Mutations in a minibinder against Acinetobacter RuvX

The target was the Holliday junction resolvase RuvX from Acinetobacter.

Target sequence: MKVIGFRSGSKSIRFAILEKNGENISLINSDKENELKIPITIKSEEDQIDWVYCEIERILRQNSNTDKIVVKMAEFTRSDTKVKRLISYFDAVILLNAKKANKEVTTKLYSQIGIKRMDVKEKSEAICGKTKQKWDEQIADAIYVAYSEF

Starting minibinder sequence: QEDVEDLLDSMLNYRADEGIAADDDEGVEAMAAHFLGSRDARAVRLFRRFLRAVEQDDEAAMRRIVRQLQ

Predicted complex (target, then binder):
Amino acid sequence: MKVIGFRSGSKSIRFAILEKNGENISLINSDKENELKIPITIKSEEDQIDWVYCEIERILRQNSNTDKIVVKMAEFTRSDTKVKRLISYFDAVILLNAKKANKEVTTKLYSQIGIKRMDVKEKSEAICGKTKQKWDEQIADAIYVAYSEF
Amino acid sequence: QEDVEDLLDSMLNYRADEGIAADDDEGVEAMAAHFLGSRDARAVRLFRRFLRAVEQDDEAAMRRIVRQLQ
């Protein structure tokens, strides 16, 4: 079973590709691309959305044997900021791409994964080790949300 | 400058998940502890200023404050 976890920020989208073979779960992209960093030269929201759409489409096409896509959704808060809106837009782009690729997709909050935000980085490292290209809390979120589907 | 952009991105993402307003003293202190391991008055002032810059959508100010944290 192969699962892609996504975690959107306003400036990049992190992703983790996990595969279970028998009892072993491995992080396929541990030493490879795991971040879609929006070029700073792309200024308008519509152009950022278009770029993200094309990049998510590429990731799904390069991993066409994926069984499930899971998005770690931003937590519900009272504030409505530009950052919060962009994260929601990019999550919607992931959902749309998953639908167009005929992939099962779901979204999860930390509580639905059964973990506190403060614990995710340590637990993801324990399962998969540190990733080589980008390692941060959002990479850890992408790992753990995918892990939660096994 | 990659370091500034990476820390800025992390701080923006933290704010998006935690929903911390600049006048939320407990939230500002928790953020300072998270990123610096410190709740001292200087750290709290810098993070409060950062959160105000986010509320105003002032990216130049955000970057200036992130540089002061380096």
């Amino acid at each position: 079973m192969k699962v892609i976890g996504f975690r959107s920020g306003s400036k990049s989208i992190r992703f983790a590709i996990l595969e279970k073979n028998g009892e072993n779960i491995s992080l396929i992209n541990s030493d490879k691309e795991n971040e879609l960093k929006i070029p700073i030269t792309i200024k308008s929201e519509e152009d950022q959305i278009d770029w993200v759409y094309c990049e998510i489409e590429r990731i799904l096409r390069q991993n066409s044997n994926t069984d499930k896509i899971v998005v770690k959704m931003a937590e519900f808060t009272r504030s409505d900021t530009k950052v919060k809106r962009l994260i929601s837009y990019f999550d919607a782009v992931i959902l749309l791409n998953a639908k167009k690729a005929n992939k099962e997709v779901t979204t999860k909050l930390y509580s639905q994964i059964g973990i506190k935000r403060m614990d995710v980085k340590e637990k993801s490292e324990a399962i998969c080790g540190k990733t080589k290209q980008k390692w941060d809390e959002q990479i850890a979120d992408a790992i753990y949300v995918a892990y939660s589907e096994f | 400058q990659e370091d500034v952009e990476d820390l800025l991105d992390s701080m923006l993402n933290y704010r998006a998940d935690e929903g911390i307003a600049a006048d939320d003293d407990e939230g500002v202190e928790a953020m300072a502890a998270h990123f610096l391991g410190s709740r001292d008055a200087r750290a709290v002032r810098l993070f409060r200023r950062f959160l105000r810059a986010v509320e105003q959508d002032d990216e130049a100010a955000m970057r200036r404050i992130v540089r002061q944290l380096q």

All structures and binding changes reported here were computational predictions, not experimental observations.

With methionine in place of Leu8, asparagine in place of Ser10 and glycine in place of Leu12, all in helix 1, the binder's predicted hold on the target tightened. Ser10 had made no steady contact, whereas Asn10 packed against target Glu137 and hydrogen-bonded to target Gln138. Met8 and Gly12 only grazed target Lys11 and Val83, respectively, where the leucines had packed. Binder Asp9 also gained a hydrogen bond to target Gln138. The polar contacts may have outweighed the lost packing, though no mutation was tested alone. This variant became the template, the design on which further mutations were made.

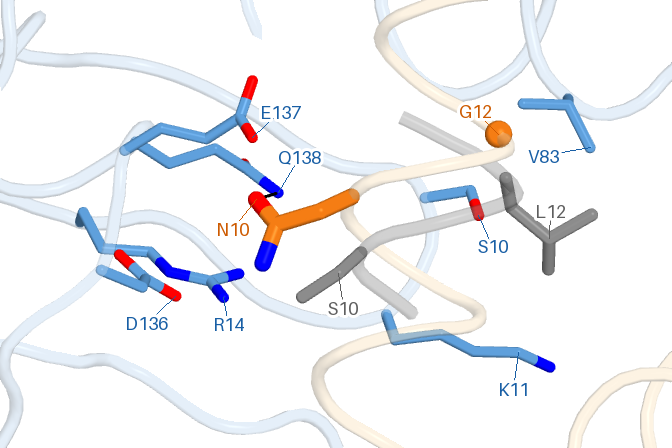
Asparagine in place of Ser10 and glycine in place of Leu12 near target Val83, Glu137 and Gln138, with old side chains gray, new ones orange and target residues blue. Each close-up shows one of several predicted models, with close polar atoms joined by dashes; some don't hold up in repeat predictions, and the text doesn't count them.

Given alanine in place of Asp17 and asparagine in place of Asp57, the variant was expected to fall far short of the template in binding. No reliable bound structure emerged. Asp17, in helix 1, had formed salt bridges with target Arg7 and Arg117 and hydrogen-bonded to the backbone of target Glu75, none of which a methyl side chain can do. That loss seemed a likelier cause than the mutation of Asp57, a loop residue resting against target Lys82.

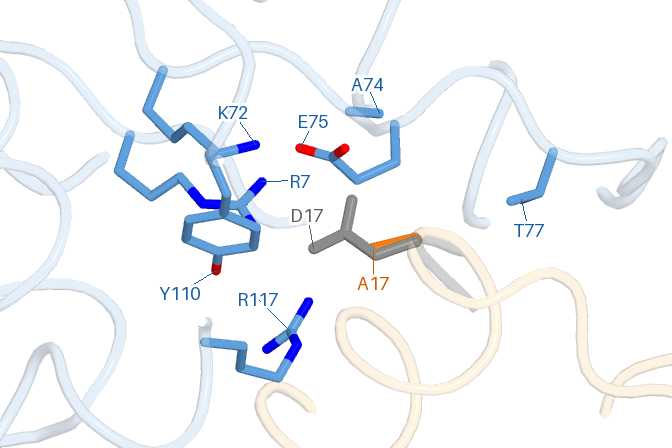
Alanine in place of Asp17, overlaid on the template's pose, near target Arg7, Glu75 and Arg117.

For tyrosine in place of Arg15 and leucine in place of Gly19, predicted affinity dropped sharply, and the binder could not be placed with confidence. Arg15 had hydrogen-bonded to target Ser79, and the backbone of Gly19, in the loop after helix 1, to target Thr77. Glycine permits close approaches and backbone angles that leucine disfavors, which may have mattered beside this target loop.

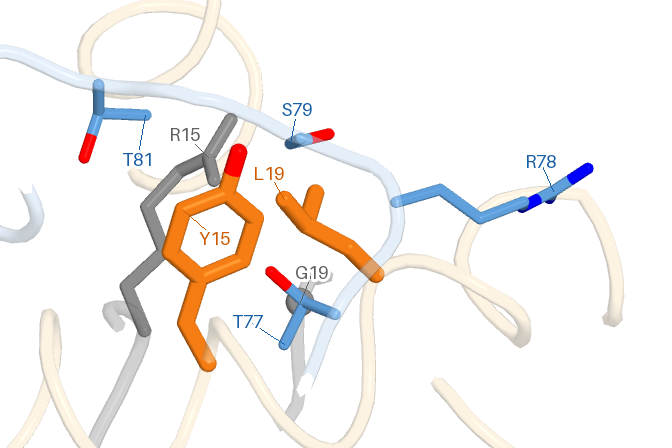
Tyrosine in place of Arg15 and leucine in place of Gly19, near target Thr77, Arg78 and Ser79.

Between the template and a variant with alanine in place of both Asn13 and Glu29, the better predicted binder was the variant. Asn13 had hydrogen-bonded to target Gln138 and the backbone of target Ser8, while Ala13 only brushed the nearby surface. Position 29, in helix 2, made no steady contact either way. Elsewhere, binder Glu2 gained a salt bridge with target Lys37, and binder Asp9 a hydrogen bond to the backbone of target Lys11. A small, helix-favoring alanine perhaps let helix 1 settle better. Both mutations were carried forward.

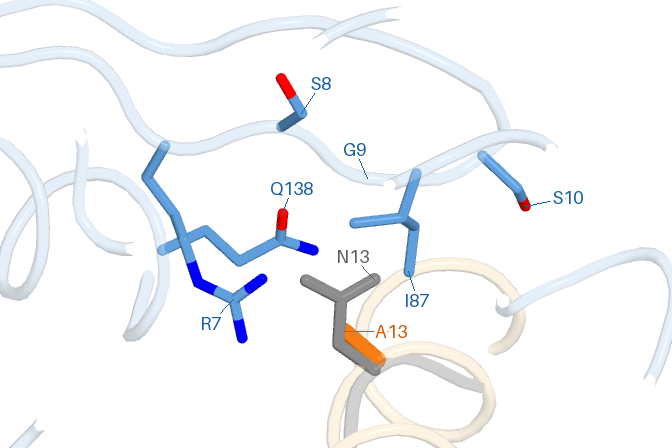
Alanine in place of Asn13, near target Arg7, Ser8, Ile87 and Gln138.

With histidine in place of Asp17 and tyrosine in place of Gly19, the modelled hold loosened greatly, leaving no trustworthy pose. Histidine lacks the negative charge that had paired Asp17 with target Arg7 and Arg117. Tyrosine put a large ring where Gly19 had just skirted target residues 77 to 79. Either mutation could have been responsible.

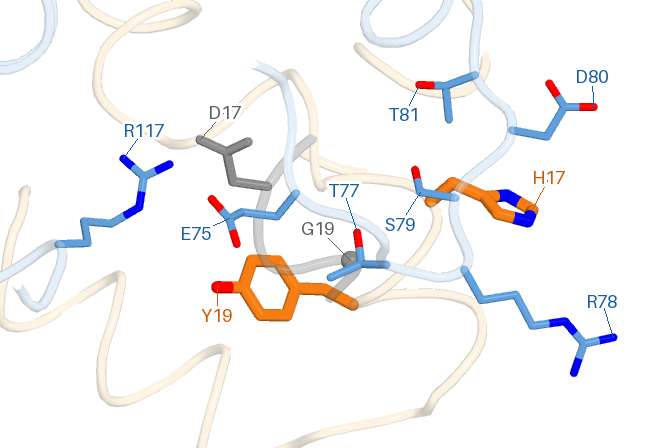
Histidine in place of Asp17 and tyrosine in place of Gly19, overlaid on the template's pose, near target Glu75, Thr77 and Arg117.

Given alanine in place of Glu2, serine in place of Gly19 and phenylalanine in place of Met62, binding was expected to be far weaker than the template's. The complex was not confidently modelled. Ala2 could not keep the salt bridge with target Lys37, and Phe62 added bulk in helix 4, where methionine had lightly touched target Val83. Even a small side chain at position 19 had now accompanied a large loss, suggesting a need for glycine without proving it.

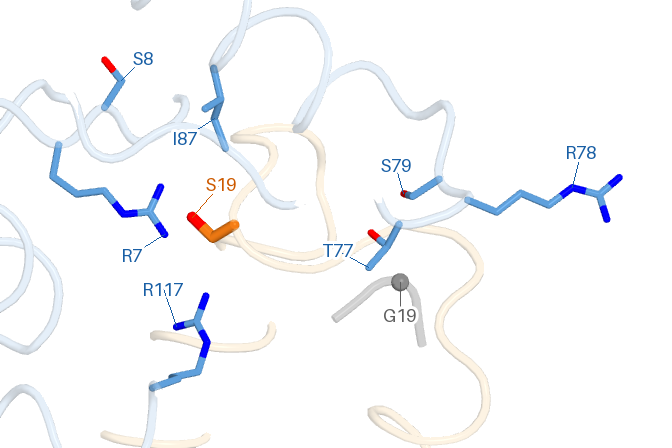
Serine in place of Gly19, overlaid on the template's pose, near target Thr77, Arg78 and Ser79.

For aspartate in place of Glu59 and alanine in place of Gln70, predicted affinity was greatly diminished. The shorter acid in helix 4 kept the salt bridge with target Lys11, and the C-terminal residue had no steady contact before or after. Binder Glu2 lost its salt bridge with target Lys37, but the contacts did not readily explain so large a drop.

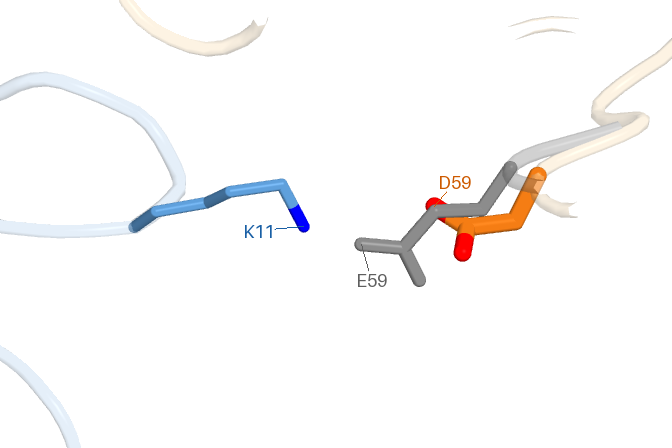
Aspartate in place of Glu59, beside target Lys11.

Between the template and a variant with tyrosine in place of Asp9, glutamine in place of Ala16 and histidine in place of Val54, the better predicted binder was the template, by far. The variant had no dependable pose. Asp9 had hydrogen-bonded to the backbone of target Ser10 and Lys11 and formed a salt bridge with target Arg14, an arrangement suited to a short carboxylate. Ala16 and Val54 had packed against target Lys84 and Thr81, respectively, so larger side chains there may have added crowding.

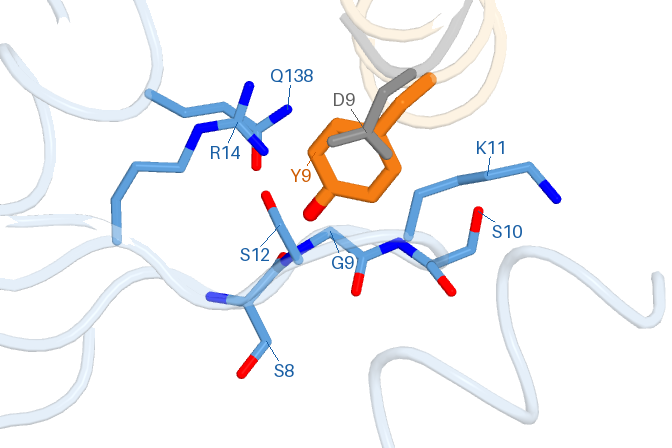
Tyrosine in place of Asp9, overlaid on the template's pose, near target Ser10, Lys11 and Arg14.

With leucine in place of Glu18, threonine in place of Glu55 and aspartate in place of Glu59, the computed hold became much looser, and no binding mode stood out. Leucine could not replace the salt bridge from Glu18 to target Arg117. Glu55 had made no steady contact, and aspartate at position 59 had already proved able to reach target Lys11 in a model. Removing acid from beside the arginine was therefore a plausible cause.

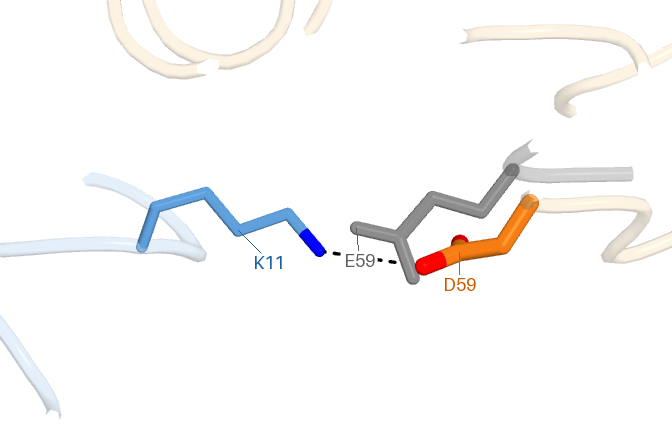
Aspartate in place of Glu59, shown with target Lys11.

Given tyrosine in place of Glu2 and glutamate in place of Asp57, the variant was expected to roughly equal the template in binding. Tyr2 made no steady contact, but binder Asp3 took over the salt bridge with target Lys37. The longer Glu57 still packed against target Lys82, hydrogen-bonded to its backbone and formed a salt bridge with target Arg85. The added contacts brought no net gain, and the template was kept.

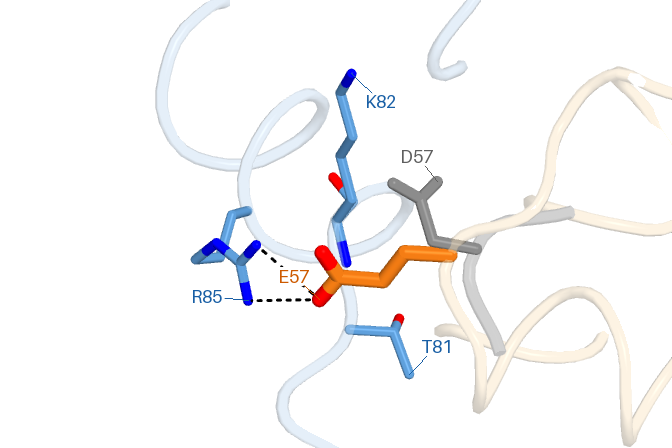
Glutamate in place of Asp57, near target Thr81, Lys82 and Arg85.

For lysine in place of Glu2 and aspartate in place of Glu5, predicted affinity fell steeply. Lys2 made no steady contact, and this time no neighbor took over the lost salt bridge with target Lys37. Position 5 merely shifted from grazing target Lys11 to grazing Lys37. A positive charge was probably ill-suited to this lysine-rich patch, although aspartate might also have weakened helix 1.

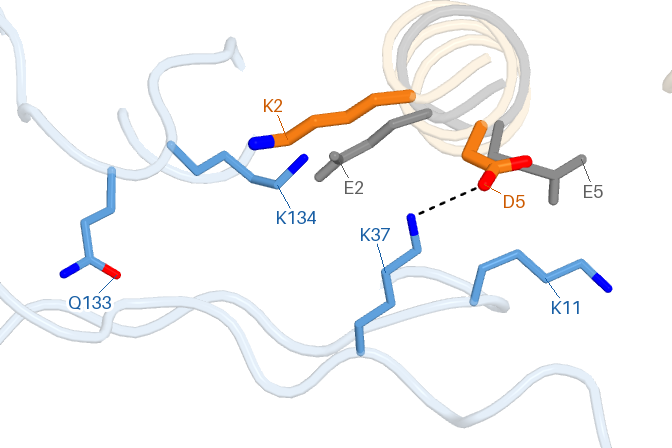
Lysine in place of Glu2 and aspartate in place of Glu5, near target Lys11, Lys37 and Lys134.

Between the template and a variant with arginine in place of Tyr14 and isoleucine in place of Glu59, the template was predicted to bind far better. The variant's placement was unreliable. Tyr14 had packed against target Arg117, where an aromatic ring is a good partner and another arginine risks repulsion. Ile59 also removed the acid that had paired with target Lys11. Both mutations plausibly worked against the target's positive charge.

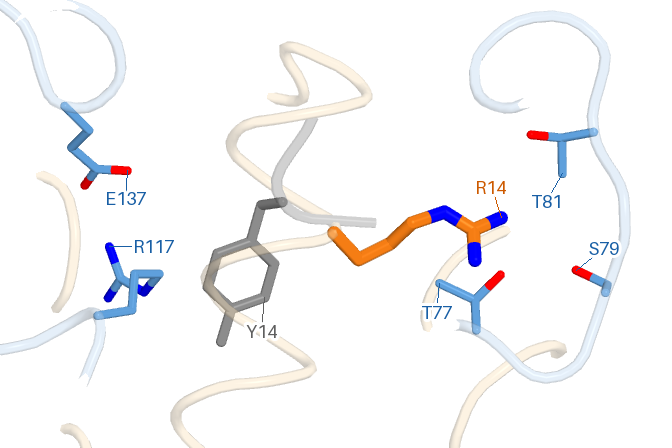
Arginine in place of Tyr14, near target Thr77, Arg117 and Glu137.

With alanine in place of Arg15 and aspartate in place of Glu59, the predicted hold tightened. Ala15 gave up the hydrogen bond to target Ser79, while Asp59 kept the salt bridge with target Lys11. Binder Val54 gained packing against target Val83, Asp3 replaced Glu2 at target Lys37, and binder Ala16 lost a backbone hydrogen bond to target Lys84. Shedding a positive charge near a basic surface may have helped. Since Asp59 had also appeared in much poorer variants, its effect could not be judged alone. This variant became the template.

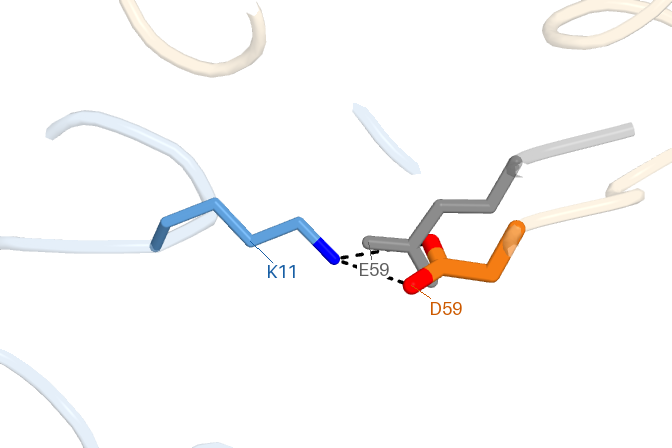
Aspartate in place of Glu59, next to target Lys11.

Given proline in place of Val4 and glutamine in place of Ala33, the variant was expected to bind about as well as the template. Neither position touched the target steadily before or after, and binder Glu2 was no longer close to the like-charged target Asp136. Proline was perhaps tolerated because it sat at the start of helix 1. Neither mutation was retained.

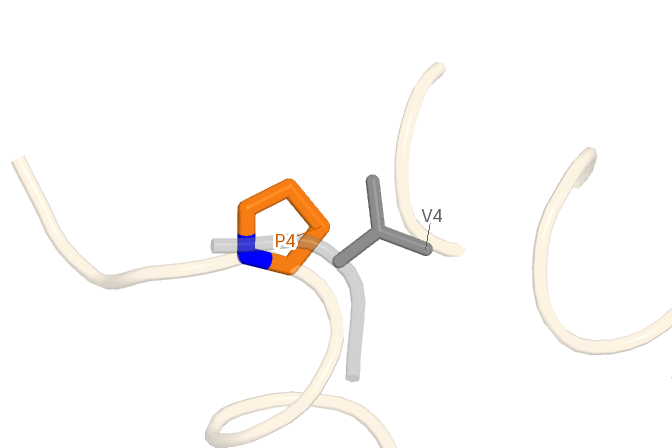
Proline in place of Val4, with no target residue close enough to draw.

For glutamine in place of Ala33 and proline in place of Ala41, predicted affinity stayed about level. These positions, in helices 2 and 3, made no steady target contact with either the old or the new side chains, which likely explained the indifference. The template stood.

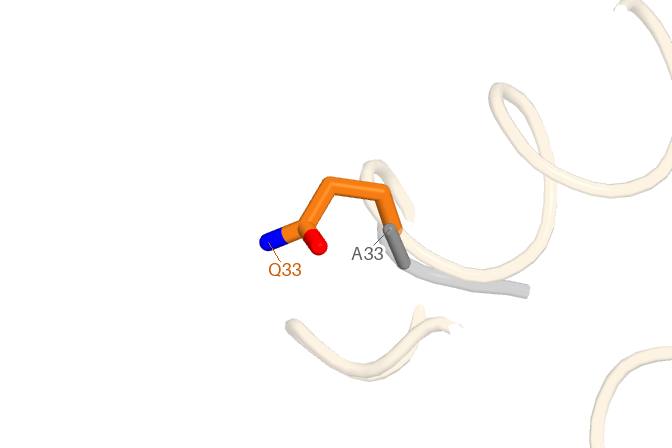
Glutamine in place of Ala33, with no target residue within drawing range.

Between the template and a variant with glutamine in place of Ala33 and alanine in place of Val66, neither was clearly the better predicted binder. Position 66, in helix 4, also lay off the interface, and trimming it changed no contact. The mutations were not carried forward.

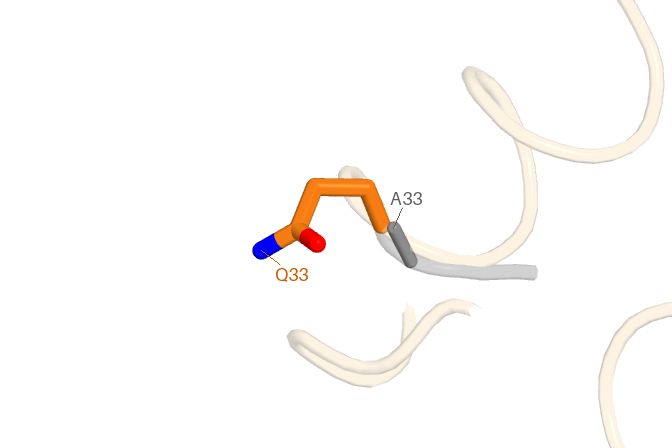
Glutamine in place of Ala33, too far from the target for any of its residues to be drawn.

With asparagine in place of Asp9 and lysine in place of Asn10, the modelled hold weakened drastically, and no convincing complex remained. Asparagine kept the size of Asp9 but not the charge for its salt bridge with target Arg14. Lysine replaced the amide that had hydrogen-bonded to target Gln138. The result suggested that shape alone was insufficient at position 9, though Lys10 could have shared the blame.

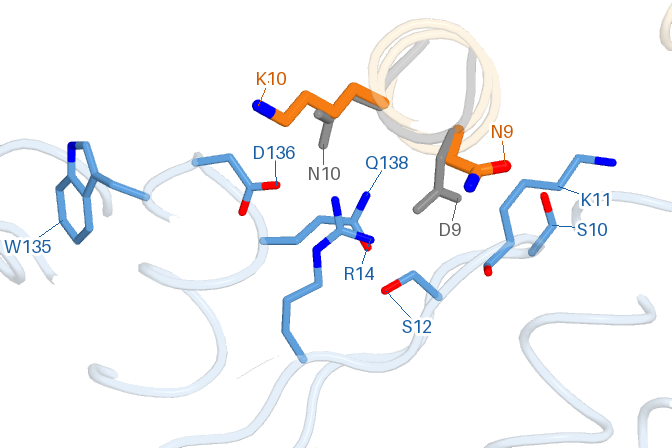
Asparagine in place of Asp9 and lysine in place of Asn10, overlaid on the template's pose, near target Lys11, Arg14 and Gln138.

Given threonine in place of Asp9, glutamine in place of Ala16 and isoleucine in place of Asp17, the variant was expected to trail the template badly in binding. Its pose was too uncertain to read. The mutations removed the carboxylates facing target Arg14, Arg7 and Arg117, and enlarged a residue that had sat against target Lys84 with its backbone bonded to target Thr77. The lost charge pairing was probably a major cause.

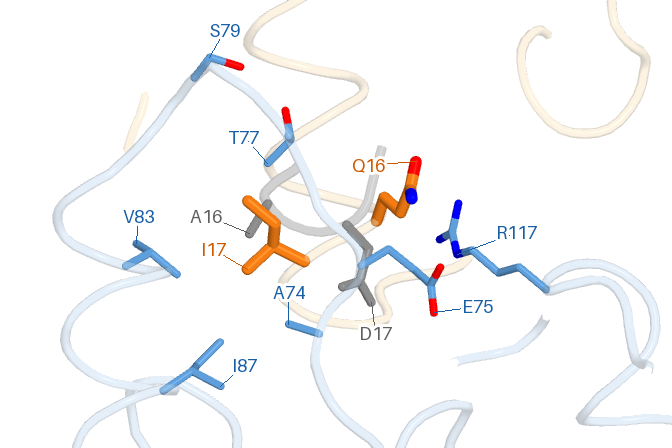
Isoleucine in place of Asp17 and glutamine in place of Ala16, near target Glu75, Thr77 and Arg117.

For serine in place of Asp17 and isoleucine in place of His34, predicted affinity was much reduced. Ser17 hydrogen-bonded to target Arg7 and made a backbone-to-backbone hydrogen bond with target Glu75, but the salt bridges with Arg7 and Arg117 were gone. Ile34, in helix 2, traded a hydrogen bond to target Glu137 for packing against target Met118. Binder Asp9 gained hydrogen bonds to target Ser10 and Ser12, while binder Ala16 lost its bond to target Thr77. Neutral contacts apparently did not make up for the missing charge.

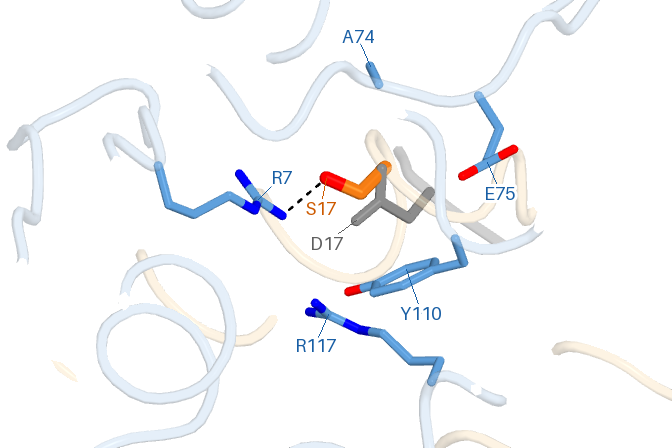
Serine in place of Asp17, near target Arg7, Glu75 and Arg117.

The best design overall was the template carrying Met8, Asn10, Gly12, Ala13, Ala15, Ala29 and Asp59. It was predicted to bind far better than the starting design, through a confidently modelled interface.

Final minibinder sequence: QEDVEDLMDNMGAYAADEGIAADDDEGVAAMAAHFLGSRDARAVRLFRRFLRAVEQDDDAAMRRIVRQLQ

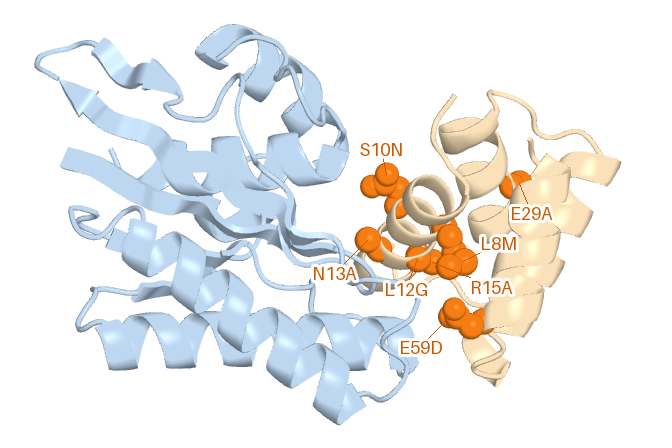
The whole final complex, with the target pale blue, the binder pale orange and the side chains that differ from the start as orange spheres.

Taken together, the predictions favored an acidic helix 1 laid against the target's arginines and lysines. The clearest preferences were for binder Asp9, facing target Arg14 and the backbone of Ser10 and Lys11, and binder Asp17, facing target Arg7 and Arg117. Every variant that replaced either was predicted to bind far worse, though each carried other mutations too. Further acids supported these, with binder Asp3 and Asp6 at target Lys37, Asp6 also at Lys134, Asp57 at Lys82 and Asp59 at Lys11.

Around these charges, the predictions favored an aromatic Tyr14 against target Arg117, polar Asn10 and His34 at target Gln138 and Glu137, and a compact Val54 against target Thr81 and Val83. Small residues suited binder positions 12, 13, 15 and 16, and glycine suited position 19. The changes to avoid, on the same evidence, were neutralizing Asp9, Asp17 or possibly Glu18, adding positive charge at positions 2, 10 or 14, and enlarging Ala16 or Gly19. Mutations off the interface at positions 4, 33, 41 and 66 left predicted binding about the same.